The target is the toxin CcdB from Lelliottia: MQFTVYRNANKSTVYPYLLDVQSDIIDDLDKRMMIPLSPVDKFPGKWPDRIMPIVRLTDGNDYFAIVIEMVGVPKRGIGADFCSAMTYRNEIKAAIDFVFDGI

The starting binder is a nanobody: DVQLVESGGGLVQPGGSLRLSCAASGRTLGRNFMGWFRQAPGKEREFVVAIFGGGSTLDAVSLEGRFTISRDNAKNTVYLQINSLRPEDTAVYYCASNHLVYDPEEDVYRYRLYWGQGTLVTVSS

The predicted pose of the binder on its target:
């Protein structure tokens, strides 16, 4: 489901969560477009919010939404639902638009 | 394998200008994200400027336009023009680019960020 955060089924410590950004209209594919989430202290550098939004999850921790590493994840790689990131949808959409369209 | 090699660093006086280069080997840059970052002693690496696949750019607001990125796809190279250099610009400058790779742990193809080894810029009065 779009803007739902899932656990990474591969139990990655660098990318523990995946943020679903694929339209729910296109739900019959065997892959979904996901933005990996990494704890802010595990990903190198200070980044501008415009291309690397920070999302606070229900565990109280801050994560970079790494738009430049957006990836099609097979359904078997998508783990359990963790929380919703719907409150961040505008920031995430703006970052996607900027990275891919540039304006 | 993809390698990013920065060059053009050195010692420069305040108010001077410097042009850094980042040459990619092993892959054509094409429409990749390309960014410049810097790391001053004792500080974390910070964003300077980037160019995106569509040609648009984003620079750090605090740098007030003194840093300009450009790309030459024919030479597989990205450039950083630094003007009006200040002592606080002293840092190791890194370029970064995303490249499509297979991730065997997650069984996906993804763009992953790669970093060069850096080039030192020293601004000394």

The site centres on the target's Trp47, surrounded by the binder's Phe33, Phe37, Leu113 and Trp115. Next to it, the nanobody framework makes backbone hydrogen bonds with target Lys46. CDR2 covers the target's hydrophobic Ile51, Phe98 and Val99, while CDR3 runs past its Ile68 and Val71 to Asn10 and Arg76. Numbering is sequential along each chain and follows no antibody scheme.

All structures and binding effects here come from computation, not experiment. Each mutant is made from, and compared with, the best design so far, called the template.

## Glu106 to Asp

Changing Glu106 to Asp in CDR3 makes predicted affinity far lower. The glutamate rests against target Asn10. Aspartate keeps the charge and is just one methylene shorter, yet the mutant cannot be placed reliably on the target. So modest a contact does not explain so large a loss.

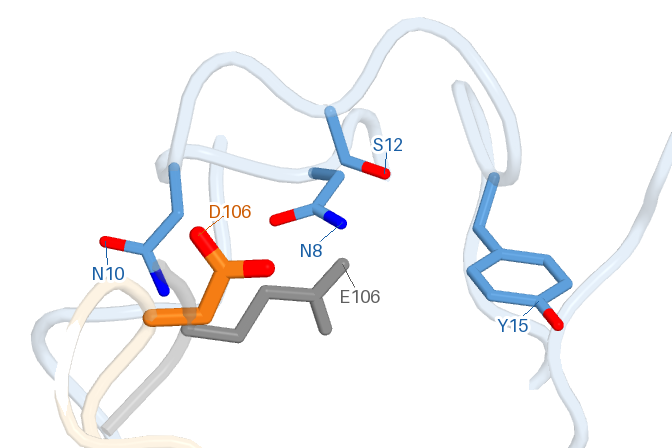
Glu106 to Asp near target Asn8, Asn10, Ser12 and Tyr15, with the old side chain gray, the new one orange and target residues blue. Throughout, dashed lines are the polar contacts of just the one model drawn; the text follows the consensus of the predictions, so the two can differ.

## Positions 33, 107 and 109

Together, Phe33 to Met, Asp107 to Glu and Tyr109 to Lys are predicted to bind much worse. In the template, CDR1's Phe33 lies against target Trp47 and Ile68; in CDR3, Asp107 pairs with target Arg76 and Tyr109 grazes target Val71. No dependable complex emerges, and the blame cannot be divided.

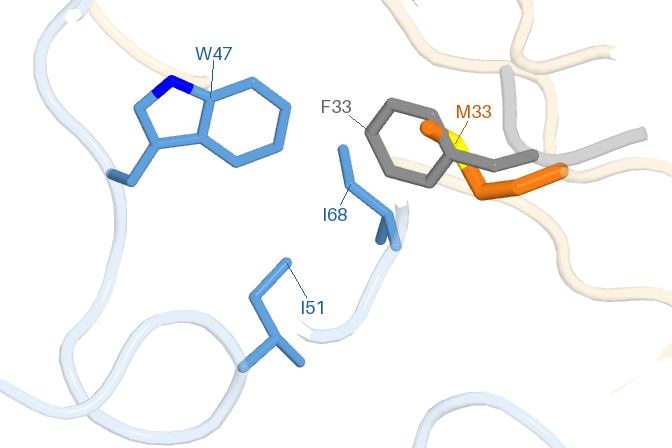
Phe33 to Met beside target Trp47, Ile51 and Ile68.

## Phe33 to Tyr

Phe33 to Tyr comes out far behind in the prediction, with its binding mode uncertain. The only addition is a hydroxyl on the ring that meets target Trp47 and Ile68. This nonpolar spot may have neither room nor a hydrogen-bond partner for it.

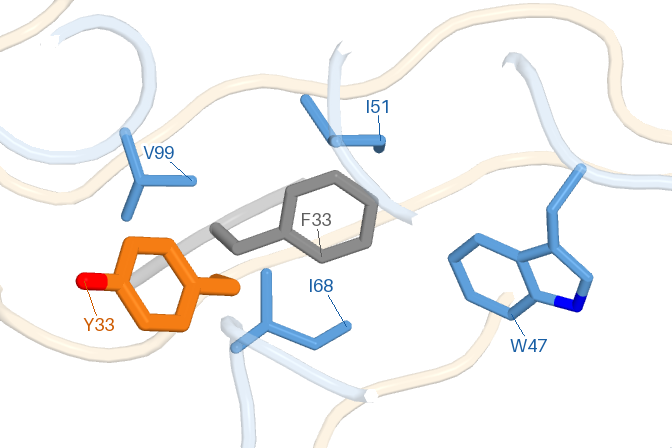
Phe33 to Tyr among target Trp47, Ile51, Ile68 and Val99.

## Glu106 to Thr

With Glu106 to Thr, predicted affinity is lower. Threonine is shorter, uncharged and branched near the backbone, but it touches target Asn10 just as glutamate does, so the contacts leave the loss unexplained.

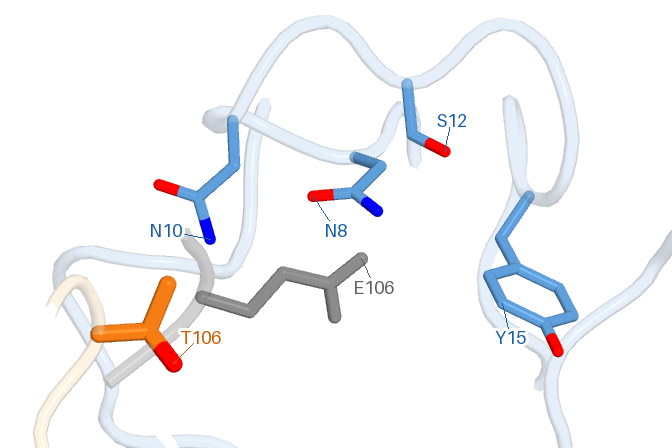
Glu106 to Thr near target Asn8, Asn10, Ser12 and Tyr15.

## Ser56 to Arg

Ser56 to Arg, in CDR2, is predicted to bind better. Serine sits against target Gly102 and hydrogen-bonds to its backbone. Arginine trades that for salt bridges to target Asp97 and Asp101 and contact with target Phe98. A long, positive side chain seems well suited to acids flanking an aromatic ring. This mutant becomes the template.

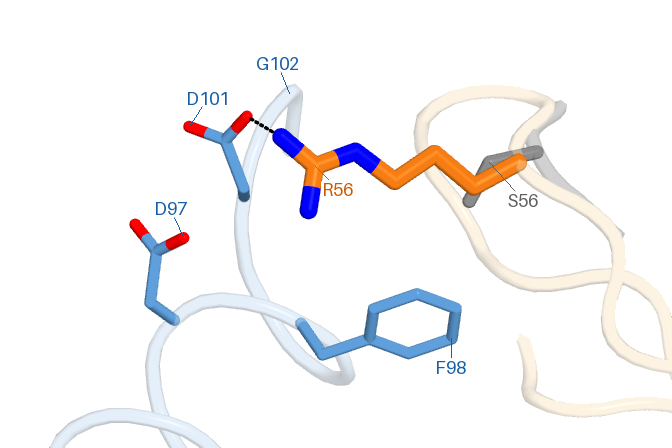
Ser56 to Arg with target Asp97, Phe98, Asp101 and Gly102.

## Glu106 to Asp, alongside Arg56

On the new template, Glu106 to Asp lowers predicted affinity. This time there is a complex to inspect: where glutamate lies against target Asn10, aspartate only brushes that residue and target Pro74. The looser fit may contribute to the loss.

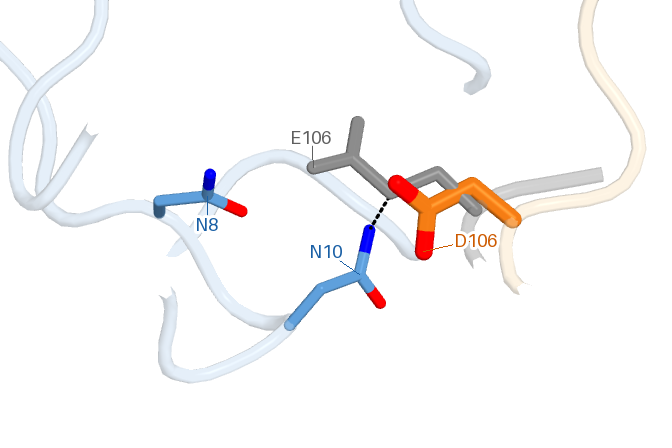
Glu106 to Asp beside target Asn8 and Asn10.

## Arg112 to Tyr

The prediction puts Arg112 to Tyr far behind. This CDR3 arginine lies at the fringe of target Tyr15 and Glu69, and the mutant has no trustworthy placement. Losing a positive charge near the glutamate could matter, as could fitting in a rigid ring, but such light contacts do not settle it.

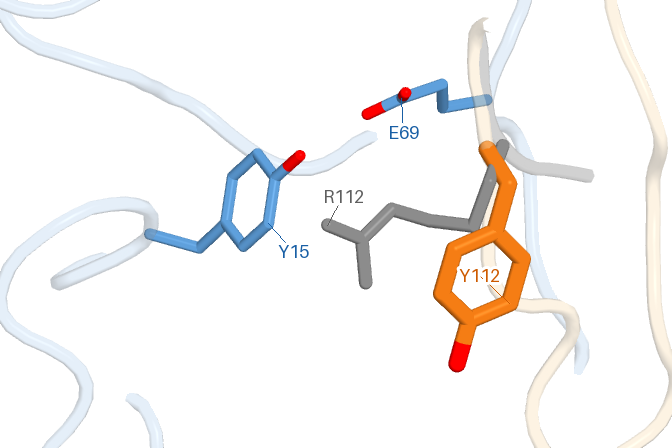
Arg112 to Tyr, overlaid on the template's pose, with target Tyr15 and Glu69.

## Positions 54, 58 and 111

Combining Gly54 to Pro, Leu58 to Trp and Tyr111 to Phe gives much lower predicted affinity. In CDR2, Gly54 skims target Asp101 and Gly102, and Leu58 nestles among target Pro48, Arg50, Ile51 and Phe98. CDR3's Tyr111 meets target Glu69. The mutant's position is unresolved; tryptophan might crowd the leucine's niche or proline strain the loop, but neither is tested alone.

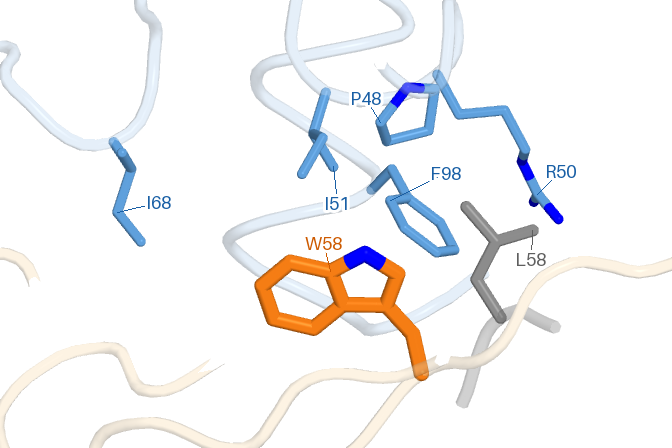
Leu58 to Trp among target Pro48, Arg50, Ile51, Ile68 and Phe98.

## Leu113 to Gly

Leu113 to Gly is predicted to bind far worse. This CDR3 leucine contacts target Phe43, Trp47 and Ile68, and has a backbone hydrogen bond with target Glu69. Glycine yields no convincing complex, probably because it empties a hydrophobic cluster and loosens the backbone.

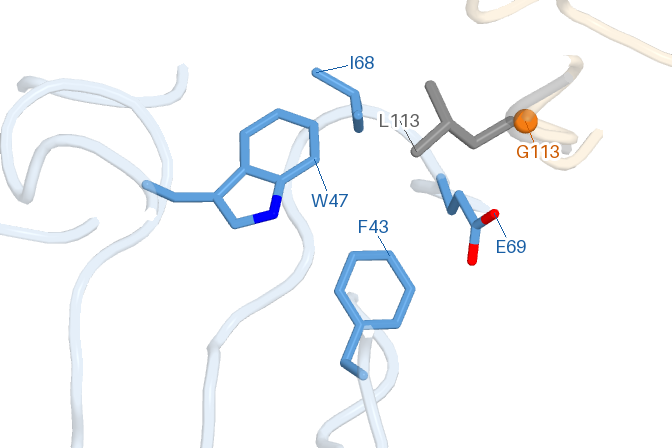
Leu113 to Gly, overlaid on the template's pose, with target Phe43, Trp47, Ile68 and Glu69.

## Asn98 to Tyr

Predicted affinity is much lower for Asn98 to Tyr, at the base of CDR3. The asparagine hydrogen-bonds to the backbone of target Ile68. A bulky tyrosine is unlikely to reproduce that geometry, although without a reliable mutant structure this remains an inference.

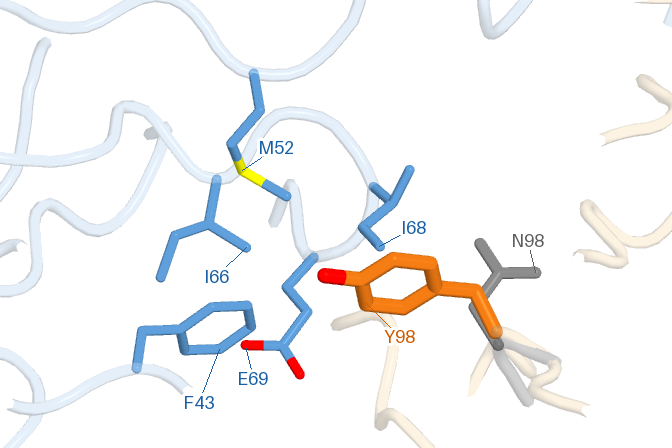
Asn98 to Tyr, overlaid on the template's pose, with target Phe43, Met52, Ile66, Ile68 and Glu69.

## Leu113 to Ile

Leu113 to Ile leaves predicted affinity about unchanged. Isoleucine keeps the contacts with target Phe43, Trp47 and Ile68 and the backbone bond with target Glu69, which it now also leans against. Set beside the glycine result, this suggests that hydrophobic bulk matters more than exact branching. The template retains leucine.

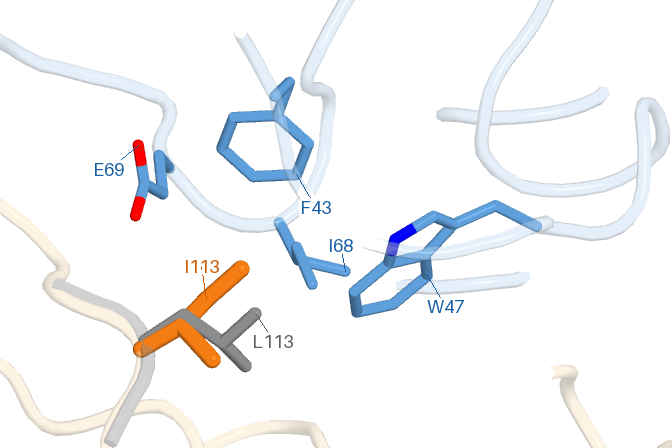
Leu113 to Ile with target Phe43, Trp47, Ile68 and Glu69.

## Positions 56, 106 and 111

The mutant carrying Arg56 to Thr, Glu106 to Gly and Tyr111 to Trp falls far behind in the prediction, with no clear docking arrangement. Threonine cannot form salt bridges to target Asp97 and Asp101, glycine has no side chain for target Asn10, and tryptophan enlarges the ring beside target Glu69. Any of these could contribute.

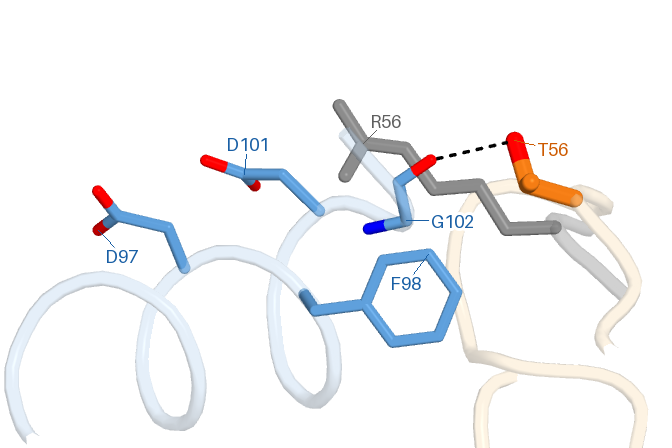
Arg56 to Thr with target Asp97, Phe98, Asp101 and Gly102.

## Arg56 to Lys

Arg56 to Lys comes out roughly level in the prediction. Lysine still lies on target Phe98 and pairs with target Asp101, but lacks the bridge to target Asp97, which therefore looks dispensable. Arginine stays in the template.

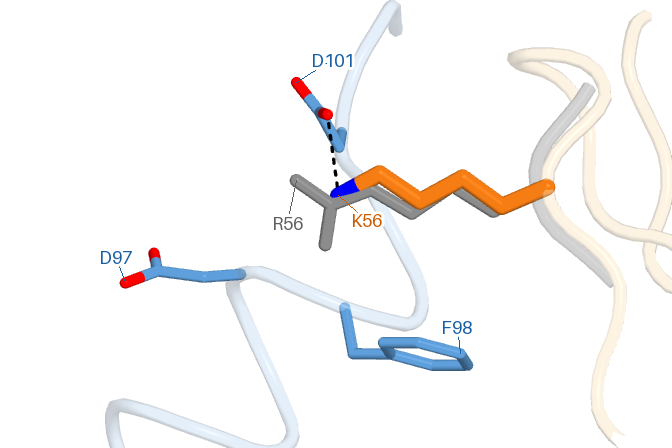
Arg56 to Lys with target Asp97, Phe98 and Asp101.

## Asn98 to Met

With Asn98 to Met, the nanobody is predicted to bind much worse. The hydrogen bond to target Ile68 gives way to contact with target Trp47, and the binder shifts. Its Glu44 gains a salt bridge to target Lys46, its Phe47 reaches target Ile51, and its Arg56 bonds to the backbone of target Gly102.

Meanwhile, CDR2 loses its salt bridge to target Asp101 and its contacts with target Val99 and Arg50. As with tyrosine, a larger residue seems a poor substitute for a small polar anchor.

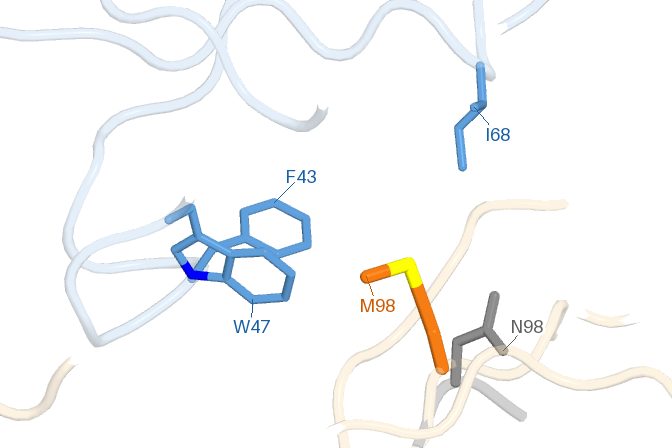
Asn98 to Met, with the old binder overlaid on the new pose, near target Phe43, Trp47 and Ile68.

## Val108 to Ile

Predicted affinity is higher with Val108 to Ile, in CDR3. Valine touches target Val71 and Pro74, whereas isoleucine here touches only the proline. Elsewhere, binder Arg110 gains contact with target Tyr15 and binder Leu113 loses target Ile68. The extra methyl group may reseat the loop, but the contacts give no clear reason for the gain. Ile108 joins Arg56 in the template.

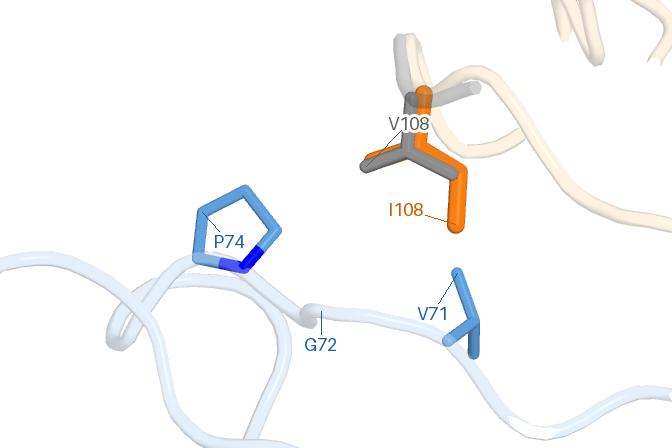
Val108 to Ile beside target Val71, Gly72 and Pro74.

## Glu106 to Val

Glu106 to Val comes out behind in the prediction. Valine keeps contact with target Asn10 and adds a backbone hydrogen bond with target Arg76, and binder Leu113 regains target Ile68. However, binder Asp107 loses its salt bridge to Arg76, and binder Arg110 leaves target Tyr15. The cost may lie in these disturbed neighbours.

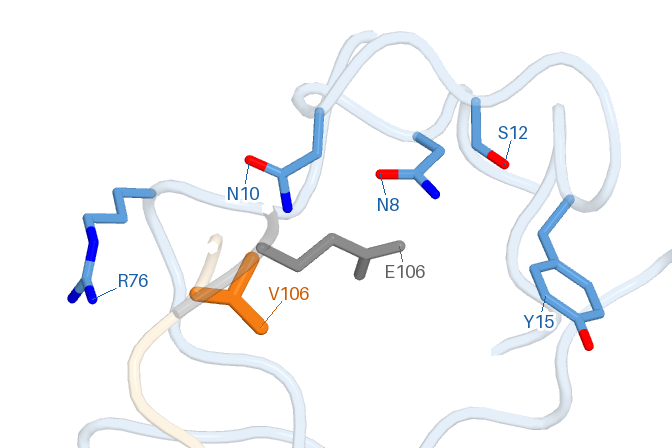
Glu106 to Val near target Asn8, Asn10, Ser12, Tyr15 and Arg76.

## Arg56 to Ser

Reverting Arg56 to Ser lowers predicted affinity. In this template, arginine lies against target Phe98 and Asp101 and pairs with the latter, while serine reaches only target Gly102. Arginine's interactions apparently outweigh any repulsion from the target's nearby Arg50.

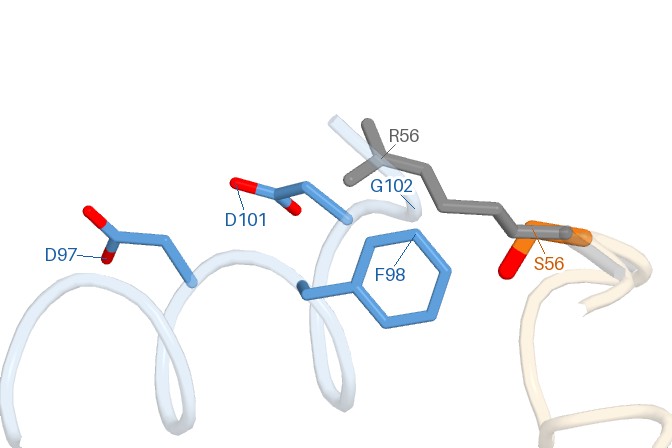
Arg56 to Ser with target Asp97, Phe98, Asp101 and Gly102.

## Positions 33, 58 and 111

Phe33 to Leu, Leu58 to Ile and Tyr111 to Phe are together predicted to bind far worse, leaving no credible complex. Though conservative, they reshape the surfaces facing target Trp47 and Ile68 and the target's Ile51 patch, and remove a hydroxyl from the ring beside target Glu69. Hydrophobicity alone seems insufficient, but no single mutation can be blamed.

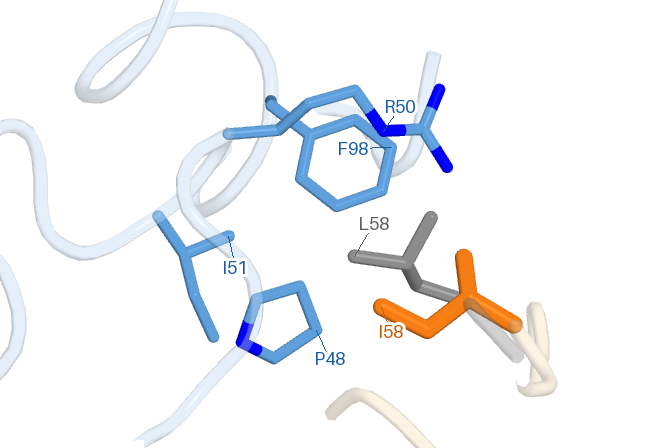
Leu58 to Ile among target Pro48, Arg50, Ile51 and Phe98.

## Positions 99, 105 and 106

His99 to Gly, Glu105 to Asp and Glu106 to Leu, all in CDR3, together come out ahead in the prediction and are kept. Position 99 has no persistent target contact before or after. Glu105 only grazes target Asn10, whereas Asp105 makes a backbone hydrogen bond with target Asn8, hydrogen-bonds to target Ser12, and lies against that serine and target Tyr15. Leu106 replaces packing against target Asn10 with a backbone hydrogen bond.

Further along, binder Arg110 swaps packing against target Tyr15 for a hydrogen bond to it and pairs with target Glu69, while binder Arg112 settles onto the tyrosine. The whole loop appears better seated, though the credit cannot be assigned to one mutation.

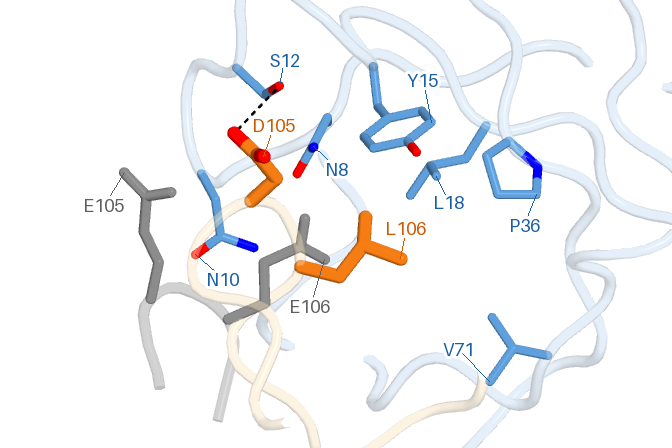
Glu106 to Leu and Glu105 to Asp with target Asn8, Asn10, Ser12, Tyr15, Leu18, Pro36 and Val71.

## What CcdB wants from a binder

The best design overall is this last mutant: DVQLVESGGGLVQPGGSLRLSCAASGRTLGRNFMGWFRQAPGKEREFVVAIFGGGRTLDAVSLEGRFTISRDNAKNTVYLQINSLRPEDTAVYYCASNGLVYDPDLDIYRYRLYWGQGTLVTVSS

It carries Ser56 to Arg, His99 to Gly, Glu105 to Asp, Glu106 to Leu and Val108 to Ile. Its predicted affinity is far higher than the starting nanobody's, and its interface is modelled with confidence.

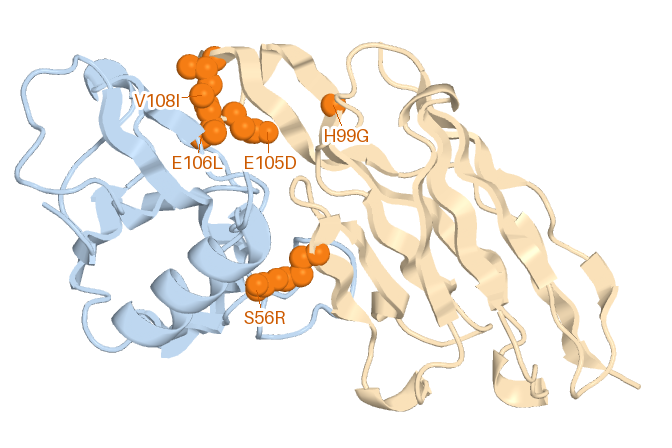
The whole final complex, with the target pale blue, the binder pale orange and side chains that differ from the start as orange spheres.

The predictions favor a closely fitted hydrophobic core around target Trp47, built from binder Phe33, Phe37, Trp115 and leucine or isoleucine at 113, with binder Asn98 holding the backbone of target Ile68. In CDR2, Phe52 and Leu58 cover the target's Ile51 and Phe98, and position 56 does best with arginine or lysine, long and positive enough to pair with target Asp101.

In CDR3, they favor isoleucine over valine at 108, and a loop in which Asp107 and Arg110 pair with target Arg76 and Glu69 while Arg112 meets target Tyr15. Binder Gly99, Asp105 and Leu106, with which the loop engages the target's Asn8 to Tyr15 stretch more fully, are supported only as a set.

The predictions argue against tyrosine at binder positions 33 or 112, tyrosine or methionine at 98, glycine at 113, and a lone change to aspartate, threonine or valine at 106.